# Editing a minibinder against a 4-oxalocrotonate tautomerase domain

The target is a bacterial 4-oxalocrotonate tautomerase domain-containing protein.

Target sequence: MPILDIEVVTRPGERLADGLAPALADALGEAFGAAPGRLWVRLRELPAERYAENGAGDERFHPVFVTVGEGTPPEGEALASRVARIAECVARITGRPADTVHVVLEPALRGRIAFGGKLST

Starting binder: QTLDEAYVEVNNKWSELFDEALKKSKKLLEELIDKNYEFSENLESALNEIEKLYEEGKLSEEEFEKLIKEAQKDYLKEARKYLKEFEKKLKQ

A model of the two together, with the target as the first chain:
């Protein structure tokens, strides 16, 4: 069961609408082929004042960081395709250019994640 | 009105209308999501082209700054127009 942590660097005056988390969950659920309730999204704001790039990079960037945890992630080309699909879904729904959506993959979580106190196997 | 103040105003309006659209229907929310993405892609495309010309030495620093500001102002103008029309749609 995939769990995605999505952190959006907000623009000045921007706040994320209440409906974005369910919209992300539904779009990503479809992209993963997940049954209802089998893909979870946590959506967080990071104010631009708390985001920085080394070397005083371009201050106009408001990227999105996506951390993906799943028990048995795909490999090779399937993983590359998964990542591209995640970036597309997230870019559309958050209104960000796709090249500013950055995906971080956790190591396989099988045996390393517990649900309601029950360790996955 | 400064460019920064205009961005704050427009970004607040996007957020407000997302919430109002959600209260009315999923279809209206999805319409707003798709349009916000369209405007974001259009602005990013314009900024990338200007940056490319600058990196290629085809623009002075003054020309670069001017074109960046013009692209941002175009986005703000078009977004304001769309958001006003969408807000009227919500009130029907």

Every structure and outcome here comes from computation, not from an assay.

1. We begin with N36Q/S40Y/I68E. On binder helix 2, N36 grazes target T94 and G95, and S40 hydrogen-bonds to the G95 backbone; I68, on helix 3, has no steady contact. Predicted affinity falls below the baseline, our best design so far, which here is the starting binder. The variant cannot be placed confidently, perhaps because tyrosine is too bulky for serine's spot against the backbone.

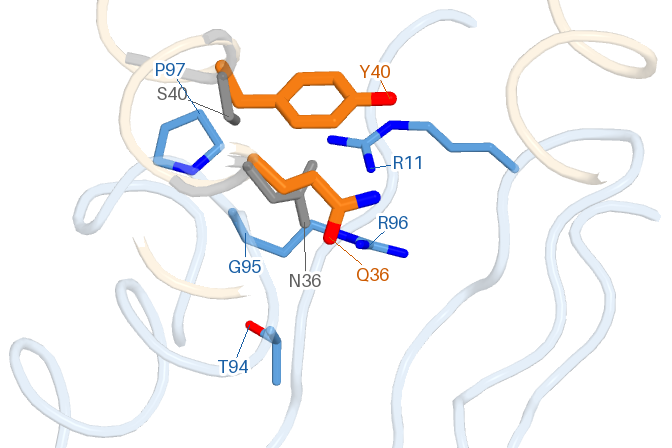
S40Y and N36Q laid onto the baseline pose, with old side chains gray, new ones orange, and target R11 and T94 to P97 blue. The close-ups each come from a single predicted structure, whose polar contacts are dashed; only those that persist from model to model count as bonds in the text.

2. Next is S15E. S15, on binder helix 1, rests against target R15 and hydrogen-bonds to its backbone. The edit is predicted to make the binder far less potent. No reliable pose emerges. Glutamate looks attractive beside arginine, but a backbone partner probably calls for serine's short hydroxyl side chain.

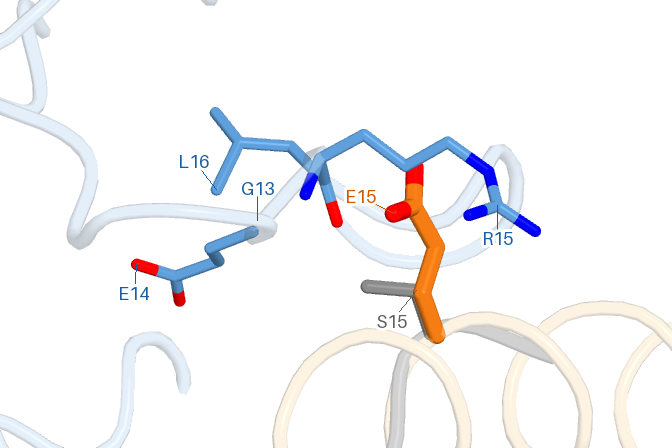
S15E laid onto the baseline pose, beside target G13 to L16.

3. L47F changes a helix 2 leucine that only brushes target R60. Predicted affinity is greatly improved, and this becomes the baseline. F47 packs against R60, and binder E41 gains a hydrogen bond to the target's A98 backbone, although binder E51 nears the like-charged target D58. The flat ring likely offers arginine a broader surface.

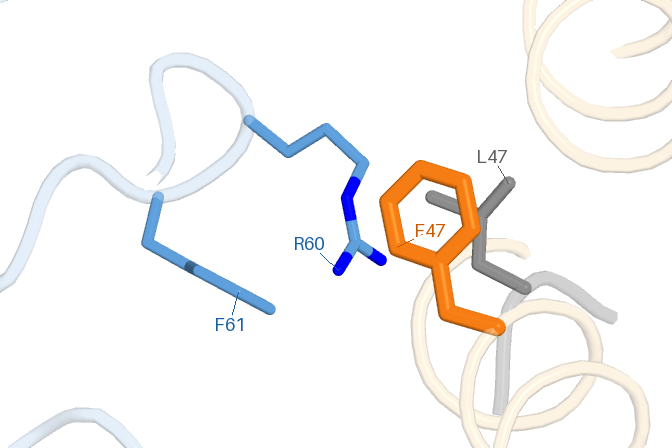
L47F beside target R60 and F61.

4. Now take L29I/E30Q/Y37E on helix 2. L29 skims target G19, E30 forms a salt bridge with target R92, and Y37 lies against target A91, R92 and G95. What follows is a large predicted impairment of binding. The pose becomes uncertain. Losing the ring at 37 is a plausible cause, though the edits are not separated.

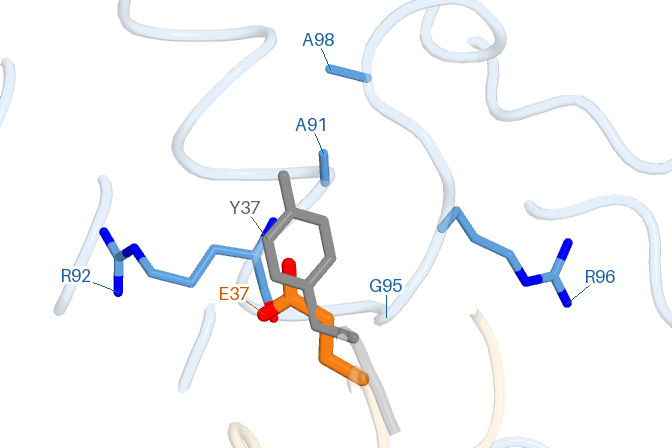
Y37E with target A91, R92 and G95.

5. In V8S/F47H/Q72E, V8 on helix 1 starts against target P12, F47 against target R60, and Q72 on helix 3 at that arginine's edge. Modelled affinity is diminished versus the baseline. S8 still meets P12, but H47 and E72 hold no steady contact, and binder E41 loses its hydrogen bond. The smaller, more polar histidine may be a poor substitute for phenylalanine.

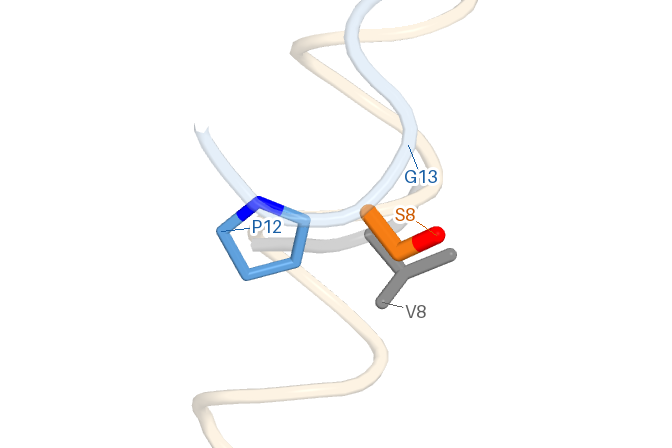
V8S beside target P12 and G13.

6. A6G removes a helix 1 methyl group that has no lasting target contact. The binder is expected to be about equally potent, so we keep the baseline. Glycine makes no contact either, which probably explains the tolerance. Binder E41 loses its hydrogen bond at no apparent cost.

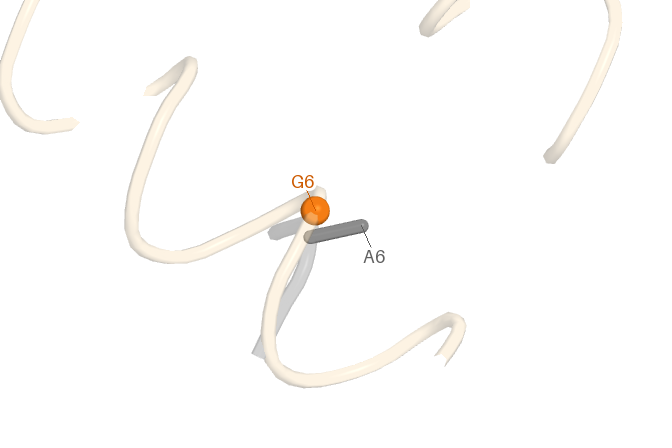
A6G, with no target residue near enough to draw.

7. S15D/E41D/F47M alters the binder's hydrogen-bond partners for the backbones of target R15 and A98, and its ring on target R60. Predicted affinity is severely compromised. With no dependable pose, we cannot assign blame, but both acidic replacements of S15 have now accompanied large losses.

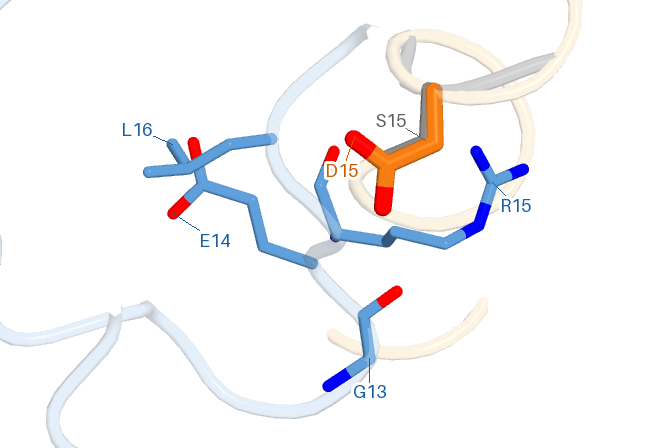
S15D laid onto the baseline pose, beside target G13 to L16.

8. Consider D19S/E44I/F64K, one edit per helix. D19 pairs with target R15 but sits near the acidic target D18; E44 lies on target P97 near D99; F64 grazes target R60. The computed result is much weaker binding. I44 packs against target F61 and P97, while S19 hardly reaches D18 and K64 has no steady partner. Relieving charge repulsion apparently fails to offset the lost contacts, and lysine at 64 might also disturb the fold.

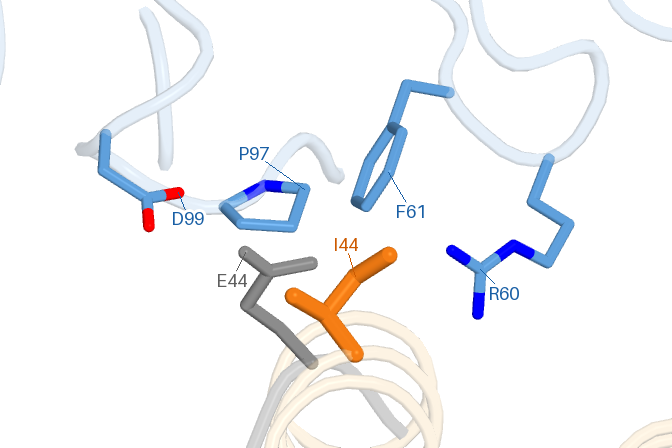
E44I with target R60, F61, P97 and D99.

9. E30D shortens a binder side chain that forms a salt bridge with target R92. Predicted affinity rises far above the baseline, and we carry the edit forward. D30 has no steady target contact. Meanwhile helix 1 rearranges its contacts: binder D4 pairs with target R11 and binder Y7 and V8 pack against it, while V8 leaves target P12 and binder N11 leaves both. The contacts do not explain how this distant edit produces the gain.

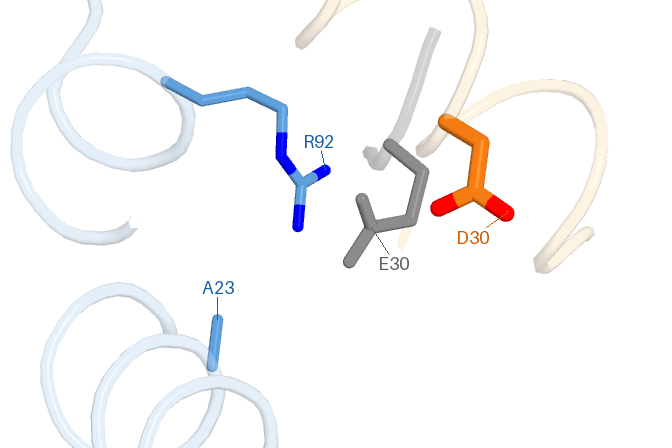
E30D with target A23 and R92.

10. Y37F/N48K/E51D runs along helix 2. Y37 covers target A91 and R92, N48 just reaches target D99, and E51 pairs with target R60 near the acidic D58. These edits are predicted to make the binder more potent, and all three join the baseline. F37 keeps the packing, K48 forms a salt bridge with D99, and D51 holds R60 without crowding D58. Better charge matching is a likely reason, though no edit is isolated.

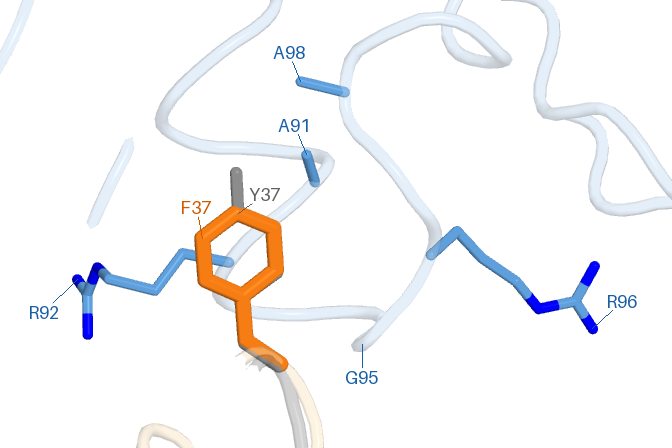
Y37F with target A91, R92 and G95.

11. E44K reverses the binder charge that sits on target P97, close to target D99. Predicted affinity is essentially unaltered, and the baseline keeps E44. K44 packs against target F61, P97 and D99, and contacts appear elsewhere, including a salt bridge from binder D19 to target R15. Why these bring no gain is unclear, though lysine forms no salt bridge with D99.

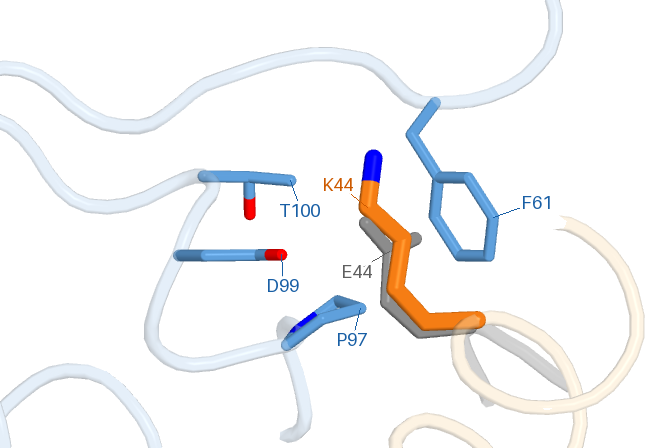
E44K with target F61, P97, D99 and T100.

12. F37S replaces the binder ring lying on target A91 and R92. What follows is a steep drop in modelled binding. Serine reaches only R92, and helix 1 slips back toward its earlier contacts with target P12. Since phenylalanine and tyrosine both serve here, the patch probably needs a broad ring more than a hydroxyl.

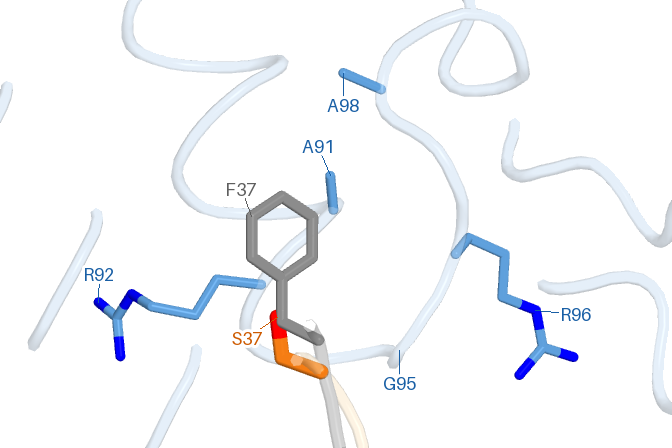
F37S with target A91, R92 and G95.

13. In S40P/E41D/F47N, the old residues meet the target at G95 and P97, the A98 backbone, and R60 and F61, respectively. Computed affinity is greatly diminished versus the baseline. No trustworthy pose remains. Proline may distort helix 2 and asparagine cannot supply aromatic packing, but their shares are unknown.

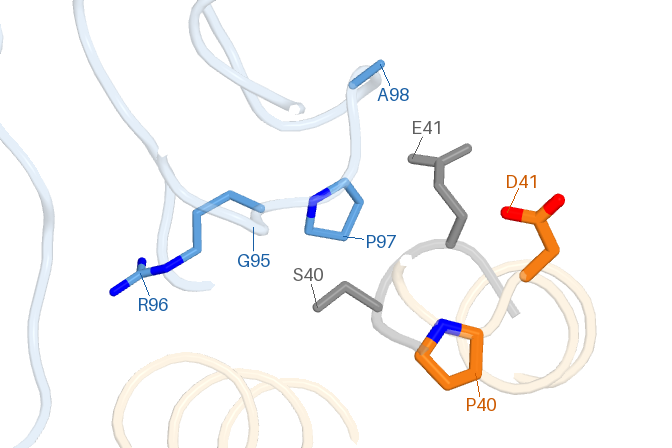
E41D and S40P laid onto the baseline pose, beside target G95 to A98.

14. V8F enlarges a binder residue nestled against target R11, G13 and E14. Predicted potency stays about level, and the baseline stands. F8 touches only G13; binder D4 loses its salt bridge to R11, and binder N11 its hydrogen bond to E14. This end of the interface seems to accept several arrangements.

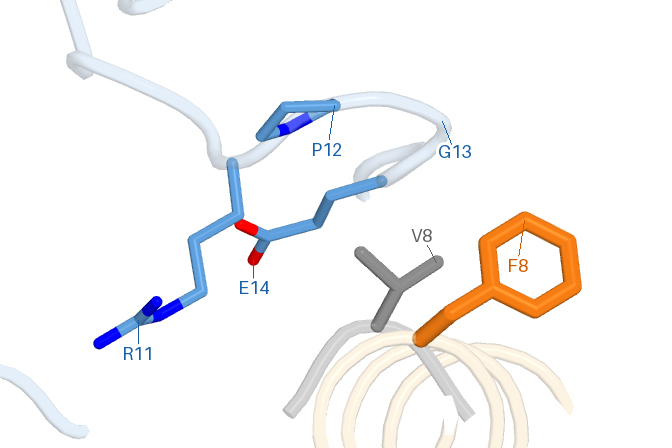
V8F beside target R11 to E14.

15. D4Y/F18T/D19N also changes helix 1. D4 pairs with target R11, F18 spans target A17, G19, L20 and A23, and D19 hydrogen-bonds to the target backbone at D18 and G19. Predicted affinity is compromised. Y4 moves to target P12, T18 reaches only A17, and N19 keeps the D18 bond but loses the one to G19. Reduced nonpolar packing at 18 may contribute.

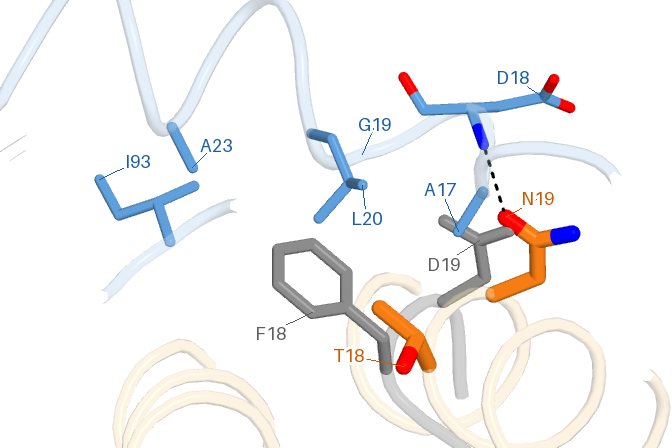
D19N and F18T with target A17 to L20, A23 and I93.

16. K48H replaces the binder lysine paired with target D99. The predicted consequence is weaker binding. Histidine has no steady contact, and binder V8 and N11 lose hold of target E14. Shorter and mostly uncharged, histidine probably cannot sustain the salt bridge.

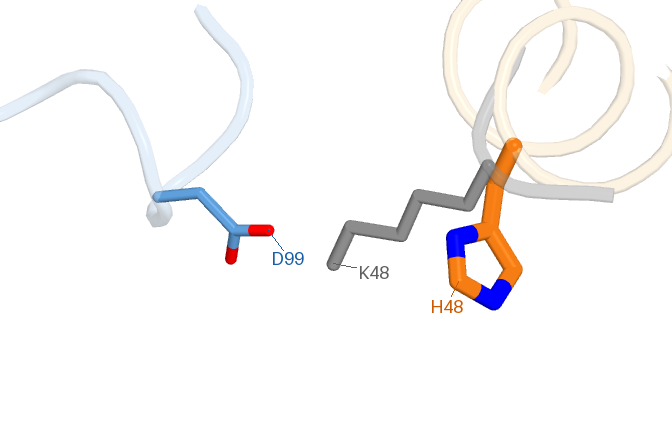
K48H beside target D99.

17. Q72N shortens a helix 3 residue that lightly touches target R60. Predicted affinity is about the same, and the baseline is retained. N72 has no lasting contact, while binder N12 and E44 pick up packing on target E14 and F61, and binder D51 nears the like-charged target D58. Position 72 appears peripheral.

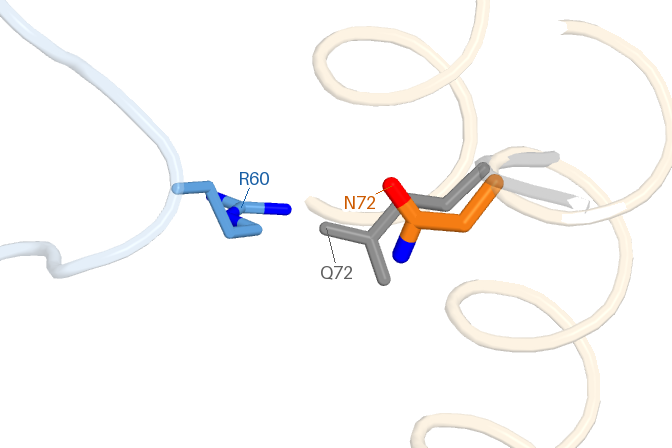
Q72N beside target R60.

The best design is variant 10, carrying E30D/Y37F/L47F/N48K/E51D. It is predicted to bind far better than the start, with a confidently modelled interface.

Final binder: QTLDEAYVEVNNKWSELFDEALKKSKKLLDELIDKNFEFSENLESAFKEIDKLYEEGKLSEEEFEKLIKEAQKDYLKEARKYLKEFEKKLKQ

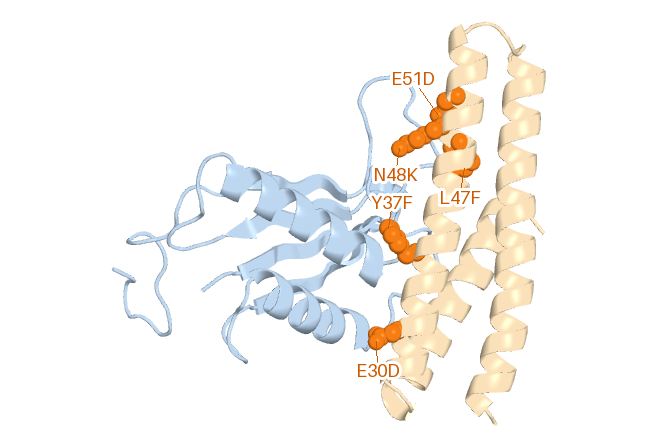
The final complex, with the target pale blue, the binder pale orange, and side chains that differ from the start as orange spheres.

So what does this target want? On binder helix 2, the predictions favor phenylalanine at 47 against target R60 and F61, an aromatic ring at 37 over target A91 and R92, and lysine at 48 facing target D99. They also favor aspartate over glutamate at 30, for unclear reasons. On helix 1, they favor serine at 15 against the target backbone. Single edits support each of these.

Combined edits suggest, less firmly, keeping binder F18 on the nonpolar patch around target L20, binder D19 and S40 against the target backbone, and binder D51 paired with target R60. Binder positions 6, 8, 44 and 72 tolerate the single edits tried. The predictions argue against acids at 15, small or polar replacements for the rings, bulk or proline at 40, and giving up the positive charge at 48.